The target is the KH domain of the KH domain-containing protein akap-1 from Caenorhabditis elegans.

Target sequence: LPMYEFEIPNSLVGLIIGVKGKTIKELSVRTNVRMLIRQHHETDKVKTHQICQVRGKRDEINHCLQML

Starting nanobody (VHH), numbered sequentially along the chain: EVQLVESGGGLVQAGGSLRLFCAASGFTFSIDLMAWLRQAPGKRREWVADILDEEYIKYADSVKDRFTISRDNAKNTVSLQMNSLKPEDTAIYFCARERVIQFGNIYIPNSDDTYWGQGTQVTVSS

A model of the two together, with the target as the first chain:
């Protein structure tokens, strides 16, 4: 399956999760993607950004990204 | 209690291969992000590779195409196959674990919980 990888600011990760995980649970239910948000390992970005890896069919990835 | 024990290090000539092993206990192995890091003399500890499962594997550019990370959840082990070794790969290699919180098909790290093993020495001679 295709995988799309991109960097996201730490503040956006908080918004994606939402209060008590409500927003991210909604995202998980409405999309058929598998997603891993992982720590950035480059020194200049480790404190400010994370890496998001999204796997799924291309149209499902596009739908997930639009909801972000 | 979380325990990570590395093994498989040693002395090898440039161009050679080694396979490192990490034995894990004290946590639910199947949902954690497992990693290998290394520290050369006088240098900061450097991330090498990590694995959640077969679909989520990432390598540092310096080891890509030479190293292969894998995990065996039935045996609670993580392995690092290192091929085409260079003197620059000389370091103490550490196994590390980062807890991941799962929201359905979405996985998010809890970065406050990182555990380390004691390390295993790899020395690559020219």

Every structure and outcome here is computed, and statements about binding reflect the predicted quality of the interface, with no experiment behind them.

## Mutant 1: Ile106Phe

What happens when Ile106Phe puts an aromatic ring in place of a branched side chain in the binder's CDR3?

Result: The mutant ranks higher than the starting design and becomes the running best. Ile106 lies against the target's helical Ile24, Leu27 and Ser28 and its strand residue Met35. Phenylalanine keeps these neighbours and also reaches target Val33, so it probably fills the space between helix and strand more fully. The gain comes even though binder Asn105 loses a backbone hydrogen bond to target Ser28, and binder Ile108 loses touch with target Ile17.

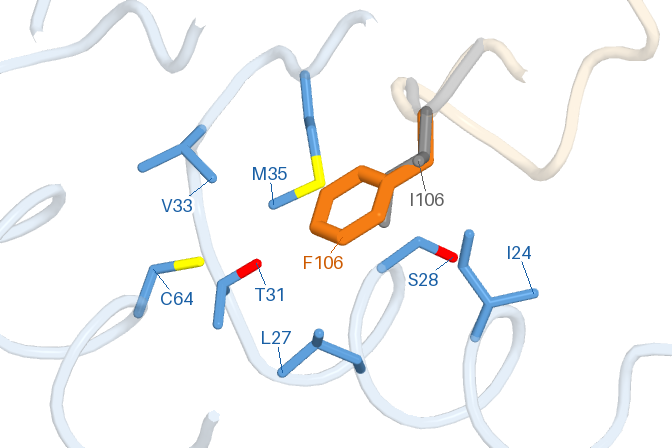
Ile106Phe, with the old side chain in gray, the new one in orange and target residues, including Ile24, Leu27, Val33 and Met35, in blue. These views use one predicted model apiece and draw its polar contacts as dashes; the text goes by what most predictions agree on, which may be fewer bonds.

## Mutant 2: Asp113Tyr

Further along CDR3, Asp113Tyr trades a negative charge for a ring. Does it matter?

Result: The change is predicted to be neutral and is not kept. Neither side chain has a lasting contact with the target. Binder Ile108 regains its contact with target Ile17, to no clear effect.

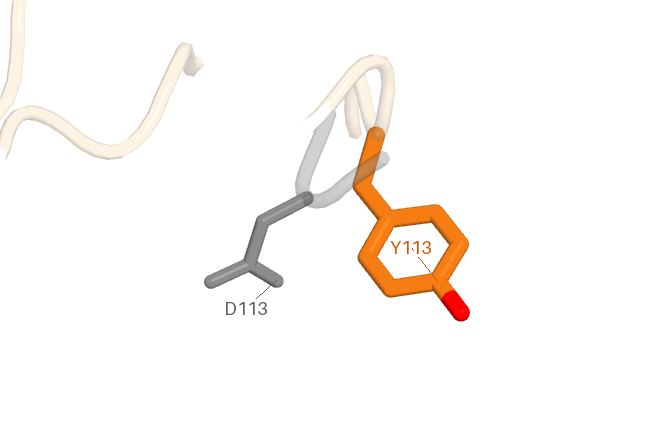
Asp113Tyr, with the old binder laid onto the new pose and no target residue near enough to draw.

## Mutant 3: Asp112Asn

And next door, where Asp112Asn removes a charge while keeping the shape?

Result: The mutant ranks level with the running best, so Asp112 stays. Neither aspartate nor asparagine steadily engages the target from here, which may be why the charge counts for little.

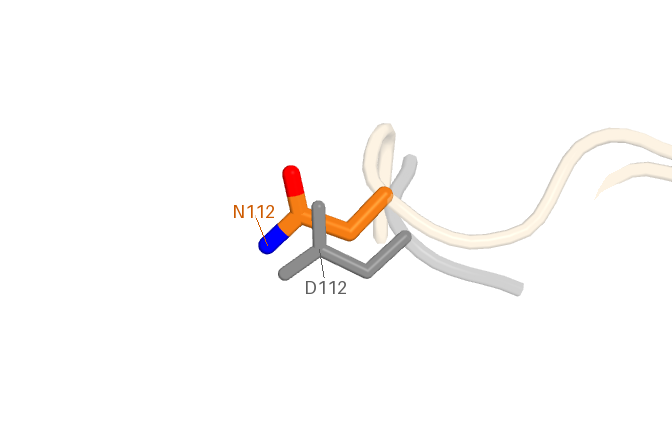
Asp112Asn, with no target residue close enough to show.

## Mutant 4: Phe106Tyr

Phe106Tyr adds a hydroxyl to the tip of the new CDR3 ring. How does the design respond?

Result: The change is predicted to weaken binding greatly, and Phe106 is retained. The mutant cannot be placed reliably on the target, so its contacts are unknown. Phenylalanine sits among largely nonpolar target side chains, including Leu27, Val33 and Met35, where a hydroxyl might find neither room nor a hydrogen-bond partner.

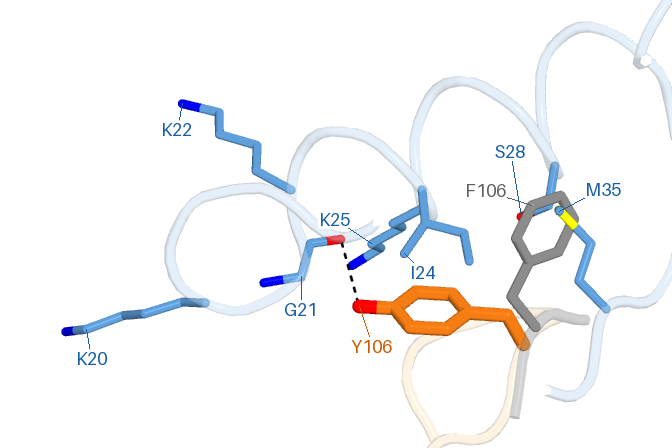
Phe106Tyr, shown with target residues including Ile24, Lys25, Ser28 and Met35.

## Mutant 5: Asp50Gly

What follows when Asp50Gly removes a side chain from the binder's CDR2?

Result: This mutant ranks far lower than the running best and is dropped. Asp50 forms a salt bridge with Arg38 on a target strand, whereas with glycine no trustworthy arrangement of the complex emerges. Losing the charge pair is a likely cause, though glycine may also loosen the binder's backbone.

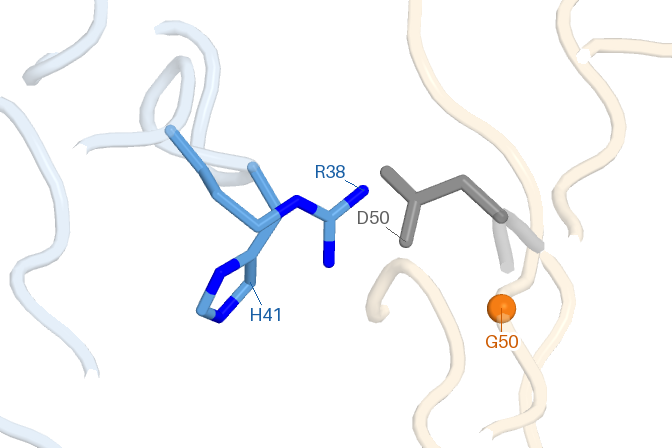
Asp50Gly, shown with target Arg38 and His41.

## Mutant 6: Phe106Leu

Back in CDR3, Phe106Leu exchanges one hydrophobic side chain for another. Where does it rank?

Result: It ranks far lower, and phenylalanine stays. The contacts of Phe106 with the target's helix and strand give way to an uncertain binding position. Being hydrophobic is apparently not enough. Shape may matter, but the contacts do not explain why leucine fares so poorly when its isomer isoleucine served in the starting design.

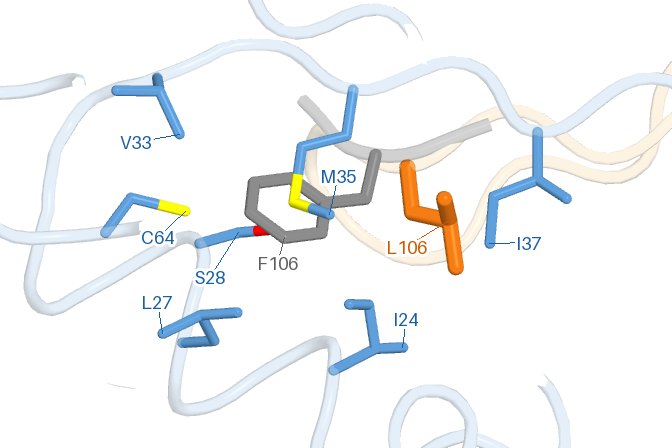
Phe106Leu, with target residues including Ile24, Leu27, Val33, Met35 and Ile37.

## Mutant 7: Asp53Tyr

How does CDR2 take a large, uncharged ring in place of an acid, as in Asp53Tyr?

Result: The change is predicted to diminish binding and is set aside. Asp53 makes a salt bridge with Arg34 on a target strand, while tyrosine finds no steady partner. The binder seems to give up a charge pair for nothing in return.

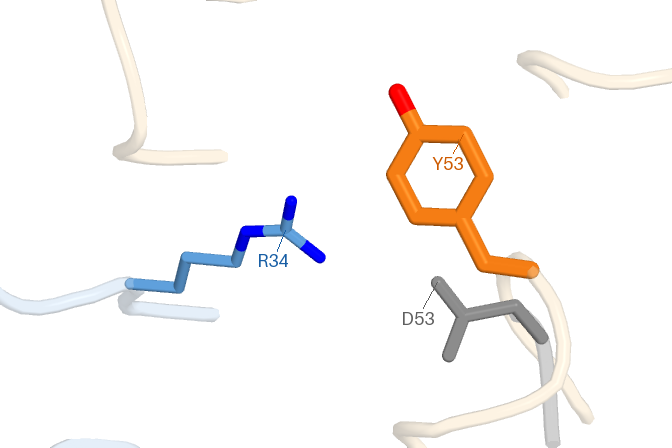
Asp53Tyr, shown with target Arg34.

## Mutant 8: Asp53Gln

What about a polar amide at the same position, Asp53Gln?

Result: This mutant also ranks lower than the running best, which keeps Asp53. Glutamine reaches target Arg34, but with a hydrogen bond in place of the salt bridge. Binder Tyr56 gains a hydrogen bond to the backbone of target Met35, without making up the difference. Both replacements suggest that the negative charge matters here.

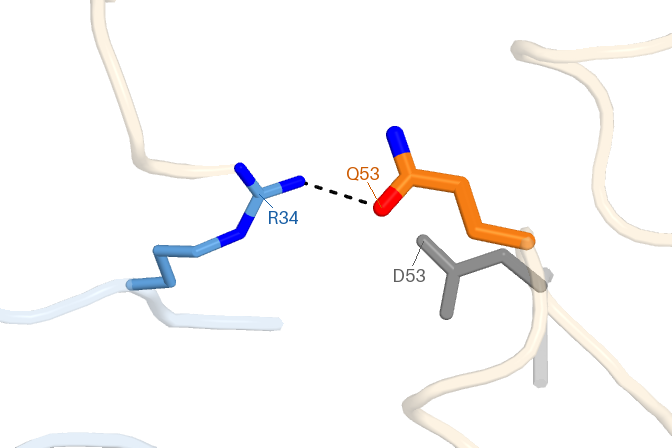
Asp53Gln beside target Arg34.

## Mutant 9: Lys58Glu

Lys58Glu reverses a charge in CDR2. Which way does the prediction move, if at all?

Result: The reversal is predicted to be deleterious, so Lys58 remains. Lysine forms a salt bridge with target Glu5 and rests against target Arg38, while glutamate pairs with target Arg55 instead. Binder Trp47 loses its hydrogen bond to target His41, and binder Glu55 no longer leans on target Arg55. New contacts, including those of binder Glu98 and Thr114 with target Gln39, do not compensate. Repulsion from target Glu5 may drive this rearrangement.

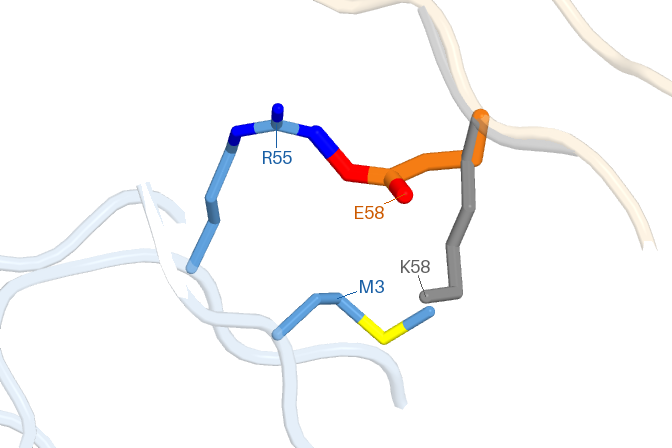
Lys58Glu with target Met3 and Arg55, the old binder laid onto the new pose.

## Mutant 10: Tyr56Phe

What is the effect of taking the hydroxyl off a CDR2 ring with Tyr56Phe?

Result: The change is predicted to strengthen binding, and it joins Phe106 in the running best. Tyr56 hydrogen-bonds to the backbone of target Arg34 and lies against Arg34, Leu36 and Gln53. Phenylalanine gives up that bond, keeps the packing and adds target Met3, Met35 and Arg55. Without a hydroxyl to satisfy, the ring may settle more broadly across the target's strands.

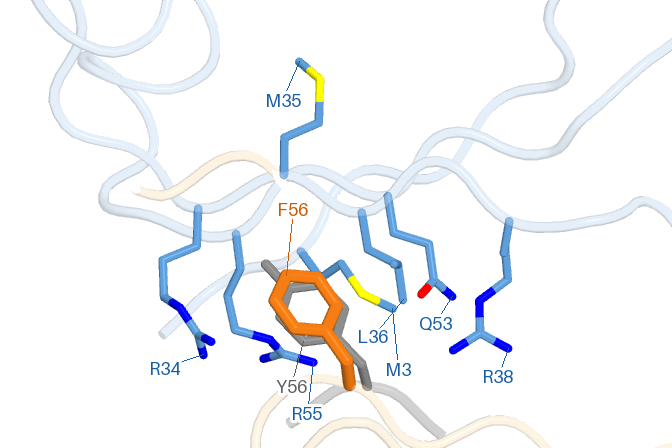
Tyr56Phe, with target residues including Met3, Arg34, Met35, Leu36, Gln53 and Arg55.

## Mutant 11: Asp112Asn

With Phe56 now in place, how does Asp112Asn in CDR3 fare?

Result: Once more it is predicted to be neutral and is not adopted. Position 112 still has no stable contact with the target as either acid or amide.

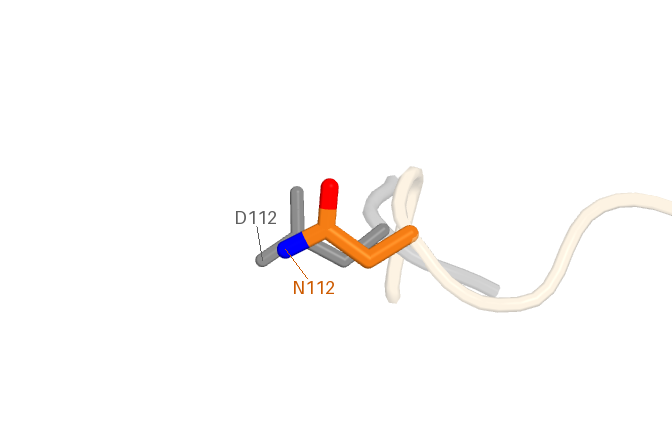
Asp112Asn, with no target residue within drawing distance.

## Mutant 12: Phe56Ile

Suppose Phe56Ile replaces the CDR2 ring with a smaller, branched hydrophobic group. What then?

Result: The mutant ranks lower, leaving Phe56 in place. Isoleucine still touches target Arg34 and Leu36 but loses Met3, Met35, Gln53 and Arg55. A broad, flat ring probably covers this strand surface in a way that a compact side chain cannot.

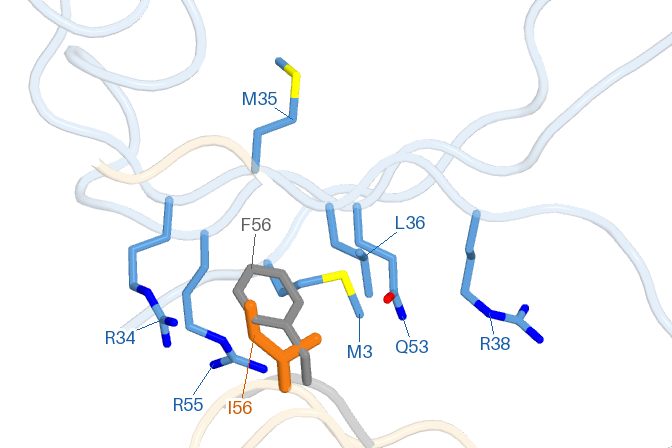
Phe56Ile, with target residues including Met3, Arg34, Leu36, Gln53 and Arg55.

## Mutant 13: Ile108Pro

Ile108Pro constrains the backbone of CDR3. What does that do to the design?

Result: The change is predicted to be strongly deleterious and is discarded. Ile108 nestles against target Ile24 and Ile37, whereas proline holds no steady contact and the binder shifts position. Binder Phe56, Lys58 and Phe103 lose contact with target Met35, Arg38 and Gly21, respectively, while new contacts appear, such as binder Leu33 with target Arg38. Proline has less hydrophobic reach and may also distort the neighbouring backbone, which pairs with a target strand.

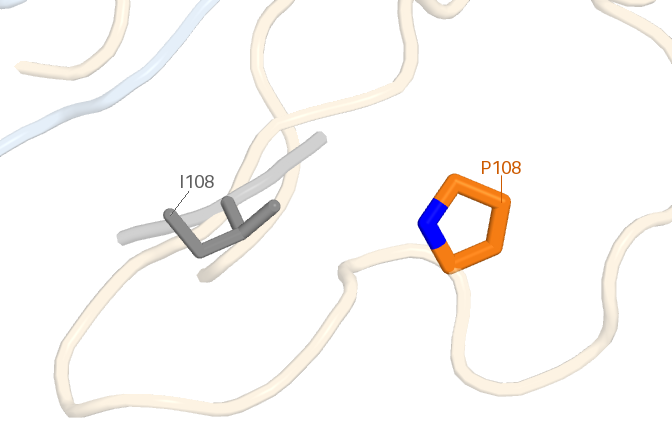
Ile108Pro, with the old binder overlaid on the new pose and no target residue close enough to draw.

## Mutant 14: Tyr107Glu

One residue earlier in CDR3, Tyr107Glu swaps a ring for an acid. How does it compare?

Result: It ranks far lower than the running best and is not kept. Tyr107 lies on target Arg34 and Leu36, hydrogen-bonds to Arg34, and pairs its backbone with those of target Met35 and Ile37. Glutamate keeps none of this, although an acid might seem suited to a nearby arginine. The binder moves, and its Phe103 comes away from target Gly21 and Ile24. The ring's packing plausibly helps hold the loop in register.

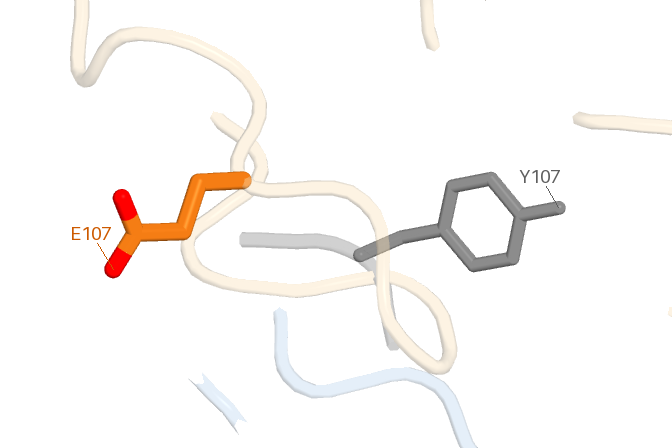
Tyr107Glu, with the old binder superimposed on the new pose and no target residue near enough to show.

## Mutant 15: Tyr107Phe

What if the ring stays and only its hydroxyl goes, as in Tyr107Phe?

Result: Predicted binding is essentially unchanged, and Tyr107 stays. Phenylalanine loses the hydrogen bond to target Arg34 but preserves both the packing against Arg34 and Leu36 and the backbone pairing. Set beside the glutamate mutant, this suggests that the ring matters much more than the hydroxyl.

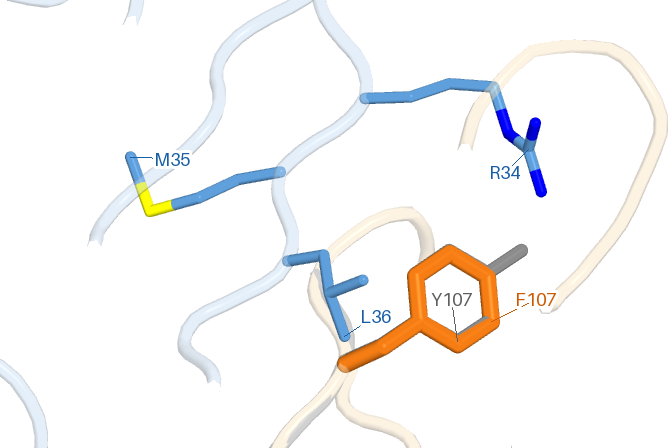
Tyr107Phe, shown with target Arg34, Met35 and Leu36.

## Mutant 16: Pro109Val

Pro109Val replaces a CDR3 proline with a small branched residue. What comes of it?

Result: The change is predicted to boost binding and is carried into the running best. Pro109 rests on target Leu36 and Ile37. Valine lies against target Arg38 and forms a backbone-to-backbone hydrogen bond with Ile37. Unlike proline, it has a backbone NH to donate, which probably extends the loop's pairing with the target strand. Binder Ser111 also gains a hydrogen bond to target Gln39, and binder Lys58 gains packing against target Glu5.

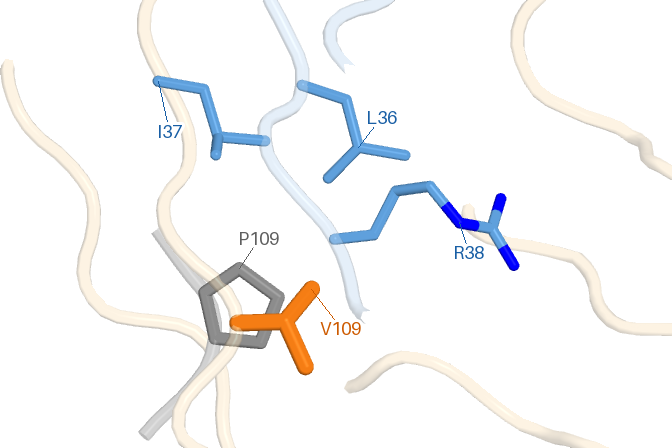
Pro109Val, shown with target Leu36, Ile37 and Arg38.

## Mutant 17: Phe106Asn

How does a small polar side chain do in CDR3 when the change is Phe106Asn?

Result: It is predicted to diminish binding sharply, so Phe106 remains. Asparagine touches target Ile24 and Met35 and hydrogen-bonds to their backbones, but loses Leu27, Ser28 and Val33. Binder Ile108 also parts from target Ile24. The new hydrogen bonds appear to be a poor exchange for a filled hydrophobic site.

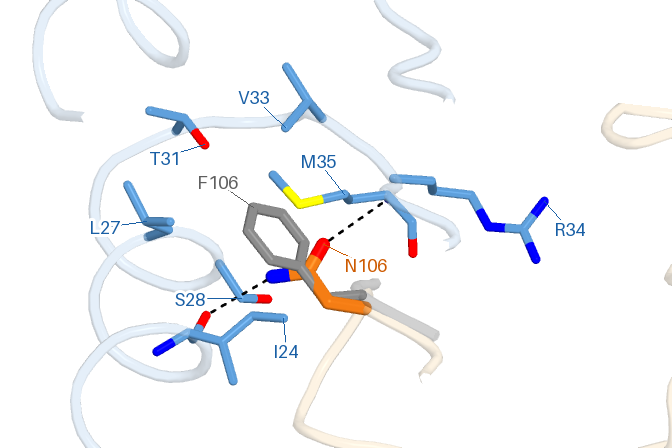
Phe106Asn, with target residues including Ile24, Leu27, Ser28, Val33 and Met35.

## Mutant 18: Ser111Arg

Ser111Arg brings a long, positively charged side chain into CDR3. Does the ranking move?

Result: The mutant ranks about even with the running best, which keeps serine. The hydrogen bond from Ser111 to target Gln39 is replaced by one from arginine to the backbone of target Val46, apparently a fair trade.

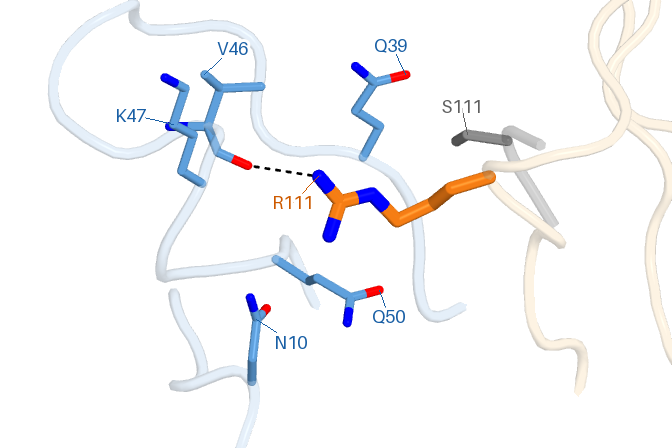
Ser111Arg, with target residues including Gln39, Val46 and Lys47.

## Mutant 19: Lys58Asn

What happens in CDR2 when Lys58Asn replaces a positive charge with a short amide?

Result: The change is predicted to be neutral, and Lys58 is retained. Asparagine loses the salt bridge to target Glu5, but stays against target Arg38 and hydrogen-bonds to Arg38 and Gln53. Binder Val109 also gains packing against target Ile37. The positive charge thus seems replaceable by suitable polar contacts, even though an acid here ranks lower.

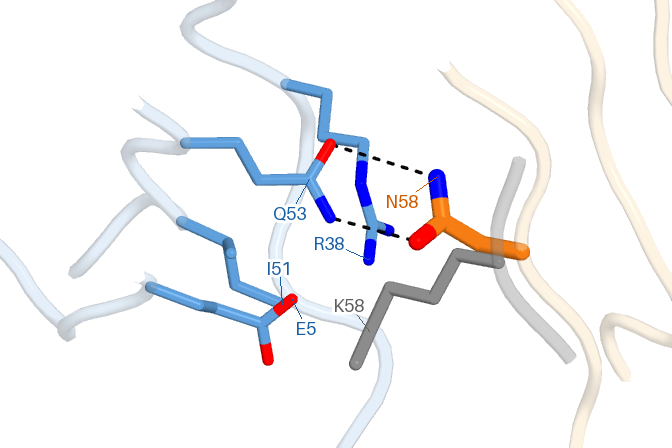
Lys58Asn, shown with target Glu5, Arg38, Ile51 and Gln53.

## The resulting design

The overall best design carries Tyr56Phe, Ile106Phe and Pro109Val, and it ranks far higher than the starting nanobody.

Final sequence: EVQLVESGGGLVQAGGSLRLFCAASGFTFSIDLMAWLRQAPGKRREWVADILDEEFIKYADSVKDRFTISRDNAKNTVSLQMNSLKPEDTAIYFCARERVIQFGNFYIVNSDDTYWGQGTQVTVSS

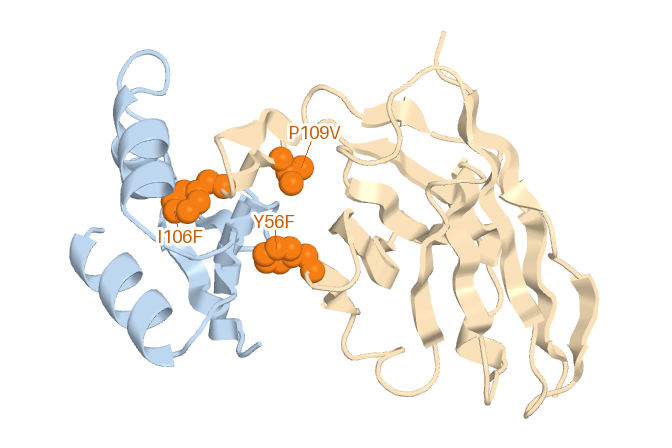
The whole final complex, with the target in pale blue, the binder in pale orange and the side chains that differ from the start as orange spheres.

## What does this target want from a binder?

The predictions favor a CDR3 that pairs its backbone with target Met35 and Ile37, through binder Asn105, Tyr107 and Val109, while Phe103, Phe106 and Ile108 cover the adjoining target helix. Position 106 is demanding: phenylalanine ranks above isoleucine and far above tyrosine, leucine or asparagine. Position 107 does well with a ring, with or without a hydroxyl, and valine is preferred to proline at 109.

In CDR2, the predictions favor aspartates at 50 and 53, facing target Arg38 and Arg34, and phenylalanine at 56, spread across the target's strands. Position 58 accepts lysine or asparagine. The changes tried at CDR3 positions 111 to 113 make little difference.

The predicted losses argue against removing the CDR2 aspartates, placing an acid at 58 or 107, giving up the ring at 56 or 106, or putting proline at 108. At the aromatic positions, well-fitted packing appears to count for more than an extra side-chain hydrogen bond.